Fitting a nanobody to a helical surface

How does a binder grip a surface that is both greasy and charged? Our target, a polymerase beta nucleotidyltransferase domain-containing protein from Desulfuromonadia, presents helices on which leucines and tyrosines lie among arginines, lysine and glutamate. A nanobody has to cover the hydrocarbon without leaving buried charges unpaired.

The target sequence is: MPENSAQIDTIAAFLRRQATVRFAYLFGSRARGDAGRLSDIDIAVFLDPGLDLFTCRLQLMEQLAVTLHSDRFDLVVLNDAPTTLRYEVIRDGRVLKEDKPLRVDFETGVLRGYLDTAPLRKTQQAYLRQQLAGERNHG

The starting nanobody, our first lead, is: QLQLVESGGGLVQAGGSMRLSCAASGSIIGYAMGWHRQAPGKQRELVAAILVETTIYDDSVKGRFTISRDNTKNTVYLQMNSLKVEDTAVYYCARIAPYYGDGDDYWGQGTQVTVSS

Folding the sequences together gives this model.
Amino acid sequence: MPENSAQIDTIAAFLRRQATVRFAYLFGSRARGDAGRLSDIDIAVFLDPGLDLFTCRLQLMEQLAVTLHSDRFDLVVLNDAPTTLRYEVIRDGRVLKEDKPLRVDFETGVLRGYLDTAPLRKTQQAYLRQQLAGERNHG
Amino acid sequence: QLQLVESGGGLVQAGGSMRLSCAASGSIIGYAMGWHRQAPGKQRELVAAILVETTIYDDSVKGRFTISRDNTKNTVYLQMNSLKVEDTAVYYCARIAPYYGDGDDYWGQGTQVTVSS
Repeated sequence: MPENSAQIDTIAAFLRRQATVRFAYLFGSRARGDAGRLSDIDIAVFLDPGLDLFTCRLQLMEQLAVTLHSDRFDLVVLNDAPTTLRYEVIRDGRVLKEDKPLRVDFETGVLRGYLDTAPLRKTQQAYLRQQLAGERNHG
Repeated sequence: QLQLVESGGGLVQAGGSMRLSCAASGSIIGYAMGWHRQAPGKQRELVAAILVETTIYDDSVKGRFTISRDNTKNTVYLQMNSLKVEDTAVYYCARIAPYYGDGDDYWGQGTQVTVSS
């Protein structure tokens, strides 16, 4: 418990120093409170528009690994993340770095998009379930 | 099986206020909850939705309606102020499935709201 809180505080302090990071969340099992001590730490960041997202992600991961003396974390970039991941992050996430106006705009867009696309997702799920359940028996 | 029960509907004068409640028989934590309405001869439309603290509203109700939730009571509310005759509809509460394959959406039976001039 104290070790996890100290690591999260360290991550938050690191992210607050990064000018490229507009806001950030802890998410996944650590945010839900159901993680074991050995679980990876899931971090989501929203970066400044116009950045090279791939390069910036790698630089942040490298710098954070040095800061934590550990690579037992995952860092995802929300700017190009799938809708389902964005939804999970806003549902379960705890804010580590705040930019209130931008974060509110992000979250309302995620919720609106999730609800607007629900019928399509349910049709696709039904199709995929039929494919997985029946069609691999031909090998 | 989750049940959603709406209450608080009825007759109200234009310009008045009304608060709808939606009690769930199980947890609403981690789910998007919504209020929809259906007026006679029209399709059901989203009025407001909430996920954790994030809210969205249909443009026709922004500034007049407020969605909120009480997770300890598994209850969602819709506070409706400055009601107009055009708000007359059956109002439905919904719990929206969170992911692919995680189950179905659940709907309440609806509560009638009638706004008279």

All structures and binding outcomes here are computational estimates, and none has been measured. Numbering is sequential along each chain, with no antibody scheme applied, and every mutation is in the nanobody.

What happens with G30E in CDR1 plus Y99R and D105E in CDR3? G30 grazes target R91, Y99 rests on target Y87 and makes backbone hydrogen bonds to Y114 and Q125, and D105 forms a salt bridge with target K122. The mutant underperforms badly in silico. No reliable pose emerges, so contacts cannot tell us why.

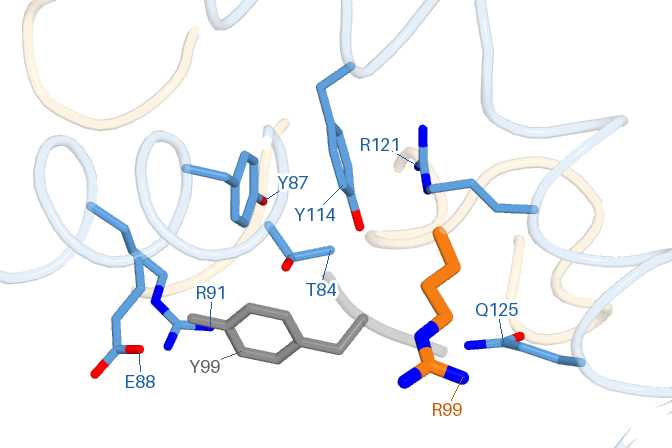
Y99R, laid onto the earlier pose near target Y87, Y114 and Q125, with the old side chain gray, the new one orange and target residues blue. The close-ups each come from a single predicted structure, whose polar contacts are dashed; a bond that most other predictions lack is treated as absent in the text.

How about I56V in CDR2 with Y100D in CDR3? I56 lies against target T108, L111 and R112, while Y100 only brushes target T84. This pair outperforms the start in silico and becomes the current lead. V56 keeps the same neighbors, and D100 gains a salt bridge to target R91. That charge pair is the likelier cause, though the mutations are not tested separately.

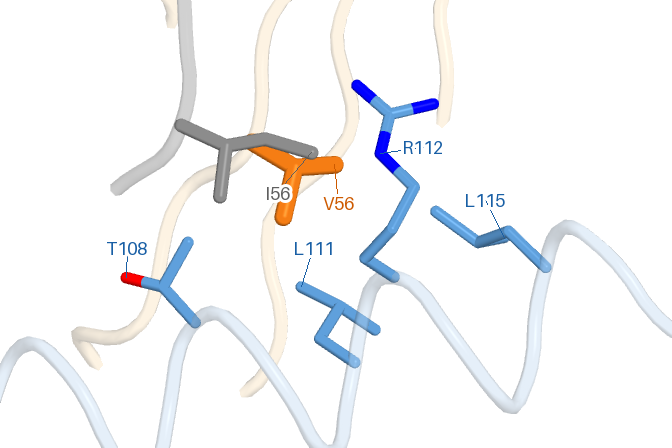
I56V beside target T108, L111, R112 and L115.

Would G101Y and D105G suit CDR3? G101 hardly reaches target Q125, and D105 pairs with target K122. In silico, the mutant underperforms the current lead. Y101 makes a backbone hydrogen bond to target Q125, but G105 has no lasting partner, and the lost salt bridge may outweigh the gain.

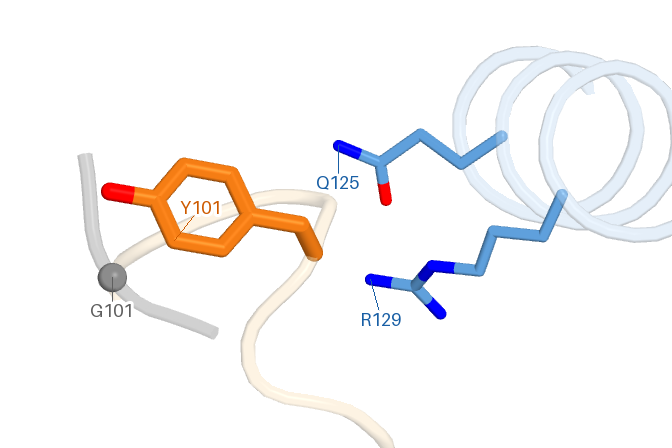
G101Y near target Q125 and R129, with the old binder laid onto the new pose.

What do V56R, D100W and D105Q do together? V56 sits on target T108, L111 and R112, and the aspartates pair with target R91 and K122. The result underperforms by a wide margin in silico. The pose shifts, with W100 settling against target T83, T84, Y87 and Y114 while R56 and Q105 make only glancing contact. The added aromatic packing probably cannot repay two salt bridges and the valine's fit.

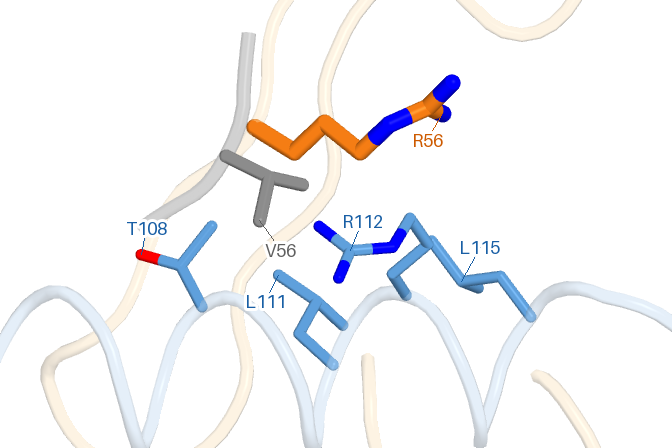
V56R beside target T108, L111, R112 and L115.

And V52N in CDR2, with A97P and Y99P in CDR3? V52 leans on target R91, the A97 backbone bonds to target Y114, and Y99 now lies against target T83, T84, Y87, Y114 and R121. This mutant outperforms the current lead in silico, and all three mutations carry forward. N52 hydrogen bonds to the backbone of target I90 and R91, P97 keeps the backbone bond, and P99 covers target T84, Y87 and Y114. Plausibly the amide anchors one loop while the prolines stiffen the other.

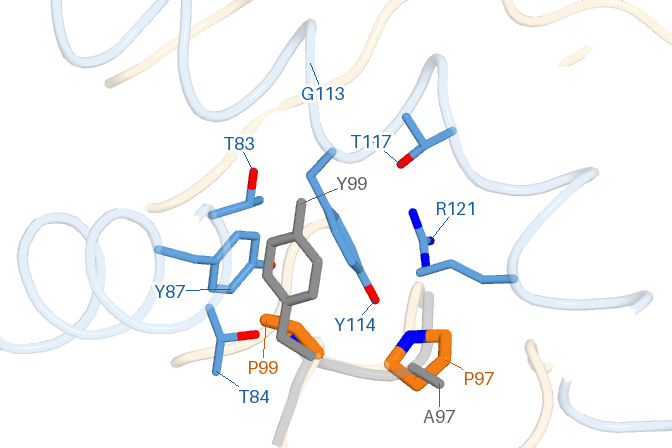
Y99P and A97P near target T84, Y87, Y114 and R121.

What if P97A and P99Y restore the earlier residues while N52 stays? P97 bonds to target Y114 through its backbone, and P99 touches target T84, Y87 and Y114. The reversal underperforms in silico. A97 retains the bond, and Y99 meets target T84, Y114 and R121, adding its own backbone bond to Y114. The prolines therefore help as a pair, perhaps through loop shape, since contacts remain plentiful without them.

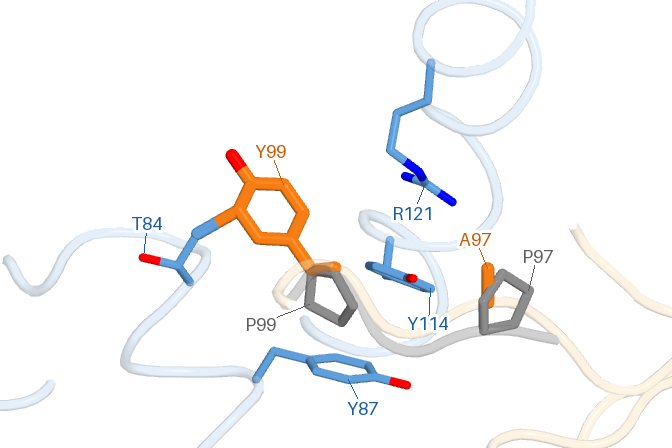
P99Y and P97A near target T84, Y87, Y114 and R121.

How does A49T in CDR2 fare with P97N and D100F? A49 skims target L111 and L115, P97 bonds to target Y114, and D100 pairs with target R91. This combination underperforms in silico. T49 now presses on both leucines and N97 keeps the backbone bond, but F100 trades the salt bridge for contact with target T84. Losing the charge or the proline's rigidity could be responsible.

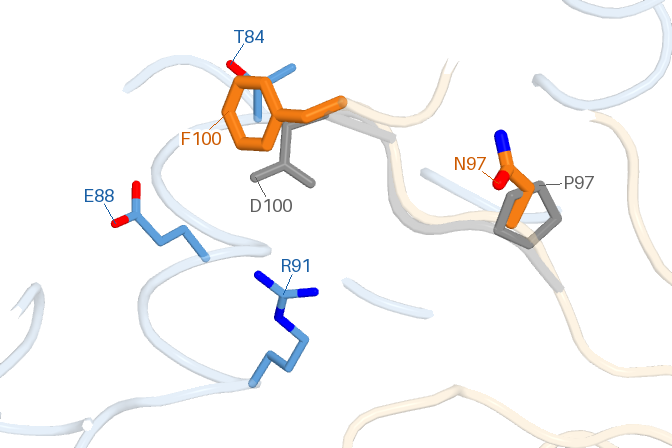
D100F and P97N, with target T84, E88 and R91.

What would you expect from T54V in CDR2 with I96L and P99E in CDR3? T54 hydrogen bonds to target E107 and touches L111, I96 rests on target L115, and P99 sits among target T84, Y87 and Y114. In silico, this set underperforms severely. V54 has no hydroxyl to offer, L96 still meets target L115, and E99 swaps packing for a backbone bond to target Y114. The nanobody's P97 bond and D100 salt bridge also vanish, suggesting a disturbed CDR3.

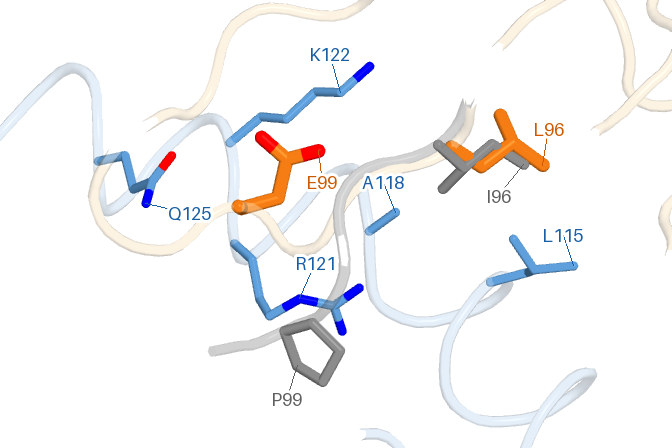
P99E and I96L near target L115, R121 and K122, with the old binder laid onto the new pose.

Does L51I in CDR2, paired with D105S, make a difference? L51 nestles among target Y87, I90, R91 and L111, and D105 holds target K122. The pair underperforms in silico. I51 misses target I90, and S105 finds no stable contact. Either the altered branching or the missing charge might account for it.

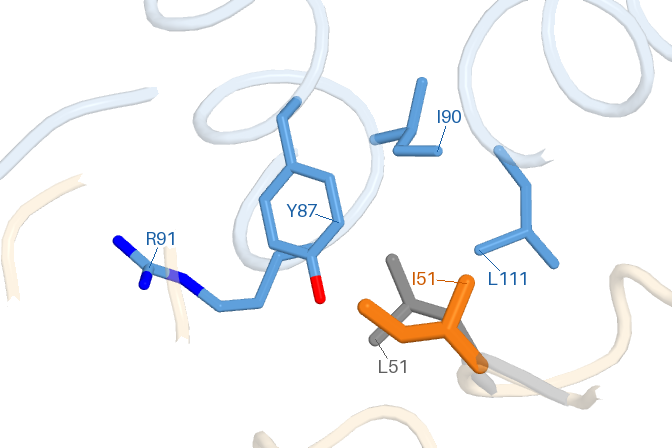
L51I among target Y87, I90, R91 and L111.

What about G30L with L51N? G30 is at the fringe of target R91, and L51 occupies that same largely hydrophobic patch. Here the mutant underperforms heavily in silico. It yields no dependable pose to inspect. A polar amide may suit the patch poorly, or position 30 may need glycine's small size.

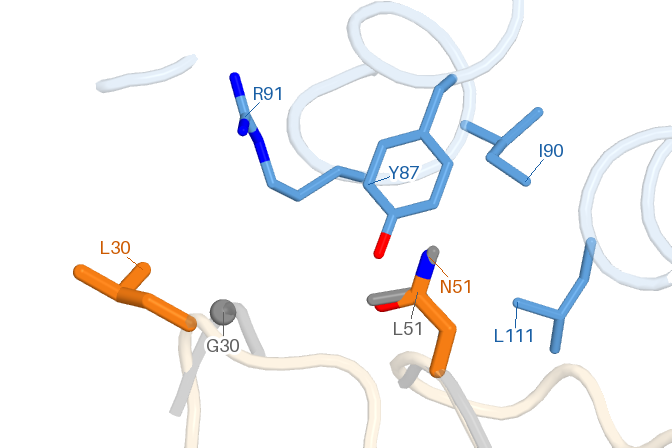
L51N and G30L, laid onto the earlier pose near target Y87, I90, R91 and L111.

How do the larger hydrophobic side chains of A32L in CDR1 and L51F behave? A32 lightly touches target Y87 and L111, both also neighbors of nanobody L51. In silico, the mutant greatly underperforms the current lead. L32 reaches target Y114 and L115, but F51 loses target Y87, and nanobody N52 loses its bonds to the target backbone. The extra bulk probably pushes CDR2 out of place.

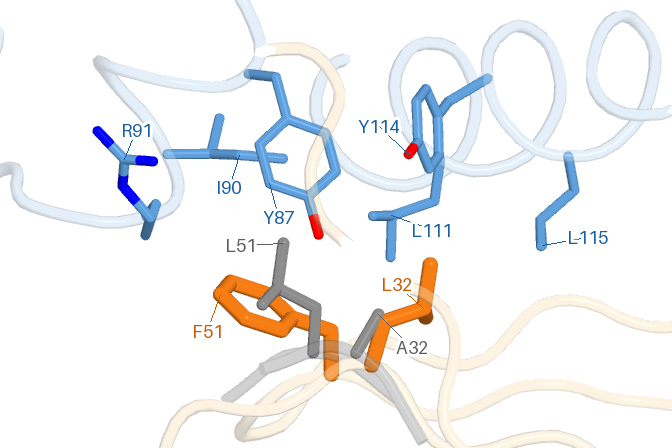
L51F and A32L near target Y87, I90, R91, L111 and Y114.

Where do A49W and P99V take us? A49 scarcely meets target L111 and L115, while P99 lies on target T84, Y87 and Y114. The mutant underperforms in silico. W49 settles on target L115, but V99 no longer contacts target Y114, and the nanobody's P97 bond to that tyrosine disappears. A looser fit around the tyrosine is a reasonable explanation, though the tryptophan may contribute.

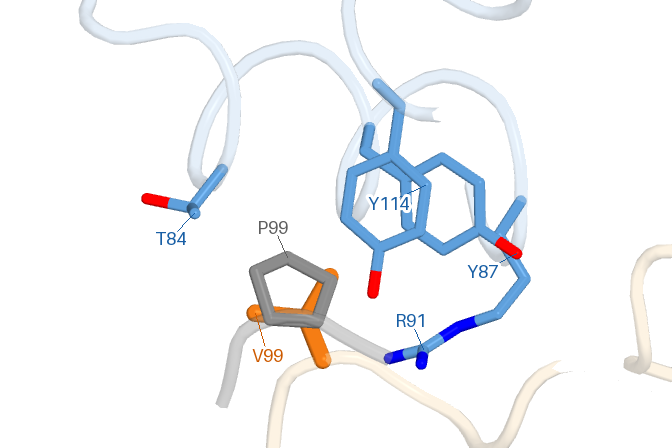
P99V near target T84, Y87, R91 and Y114.

What follows from I29S and A32V in CDR1, together with T54V? I29 has no consistent target partner, A32 grazes target Y87 and L111, and T54 bonds to target E107. This trio underperforms in silico. S29 stays unengaged and V32 contacts target Y87, L111 and Y114, while V54 touches target E107 without a hydrogen bond. The nanobody also loses its D100 salt bridge, its I96 packing and the N52 bond to target I90, which likely cost more than the new packing returns.

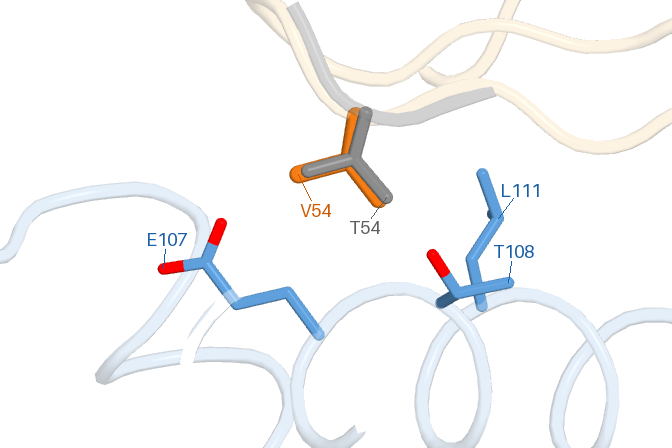
T54V beside target E107, T108 and L111.

How would the polar pair A32S and N52H do? A32 sits just within reach of target Y87 and L111, and N52 bonds to the backbone of target I90 and R91. Against the current lead, it underperforms in silico. S32 hydrogen bonds to target Y87, but H52 keeps only the bond to target R91, and the nanobody's D100 salt bridge breaks. These losses seem to outweigh several contacts gained elsewhere.

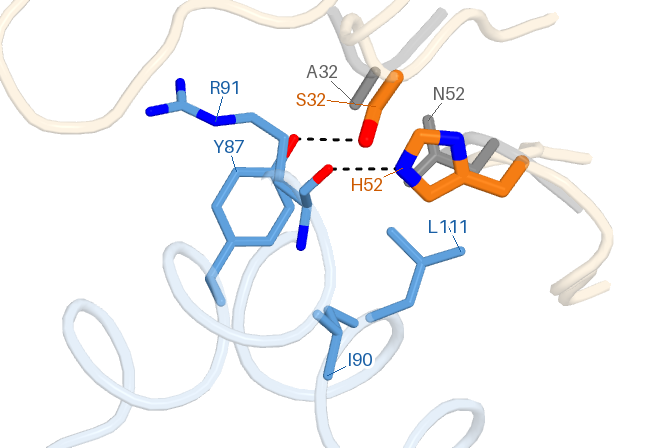
N52H and A32S near target Y87, I90, R91 and L111.

What if CDR3 takes two leucines, P99L and D100L? P99 fits against target T84, Y87 and Y114, and D100 pairs with target R91. The mutant underperforms sharply in silico. L99 makes only a backbone bond to target Y114, which L100 merely brushes. Giving up both ring packing and a salt bridge is the probable reason.

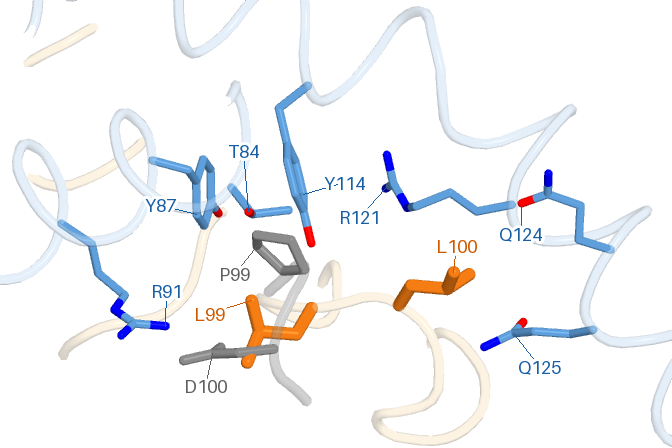
P99L and D100L near target T84, Y87, R91 and Y114.

The best design overall carries V52N, I56V, A97P, Y99P and Y100D. It far outperforms the start in silico, and its interface is predicted with confidence.

Its sequence is: QLQLVESGGGLVQAGGSMRLSCAASGSIIGYAMGWHRQAPGKQRELVAAILNETTVYDDSVKGRFTISRDNTKNTVYLQMNSLKVEDTAVYYCARIPPPDGDGDDYWGQGTQVTVSS

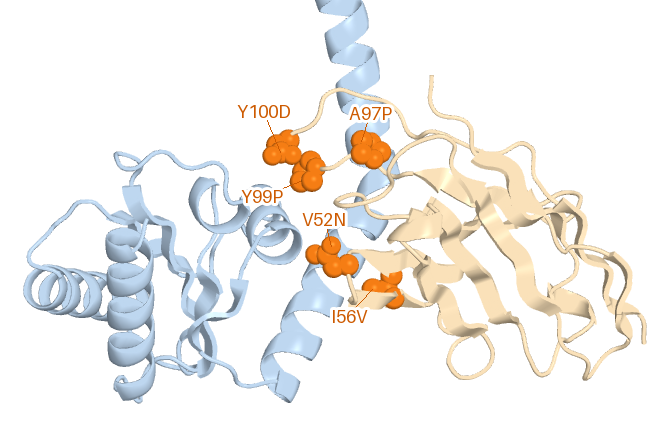
The whole final complex, with the target pale blue, the nanobody pale orange and side chains that differ from the start as orange spheres.

So what does this target want? The predictions favor modestly sized hydrophobic side chains on its helices: nanobody L51 among target Y87, I90, R91 and L111, V56 on target T108, L111 and R112, and I96 and framework L46 on target L115. They favor prolines at nanobody positions 97 and 99, presenting a backbone bond and a compact ring to target Y114.

Around that core, the favored design supplies polar partners. N52 bonds to the backbone of target I90 and R91, T54 to target E107, and the Y57 backbone to target R112. Nanobody D100, D104 and D105 pair with target R91, R129 and K122 respectively, although D104 is never varied.

Because mutations come in groups, blame at any single position remains an inference. Still, the predictions argue against removing the tested aspartates, the prolines or the T54 hydroxyl, replacing L51 or N52, or enlarging nanobody G30, A32 or A49. Mutants that gain packing while surrendering a salt bridge repeatedly underperform in silico.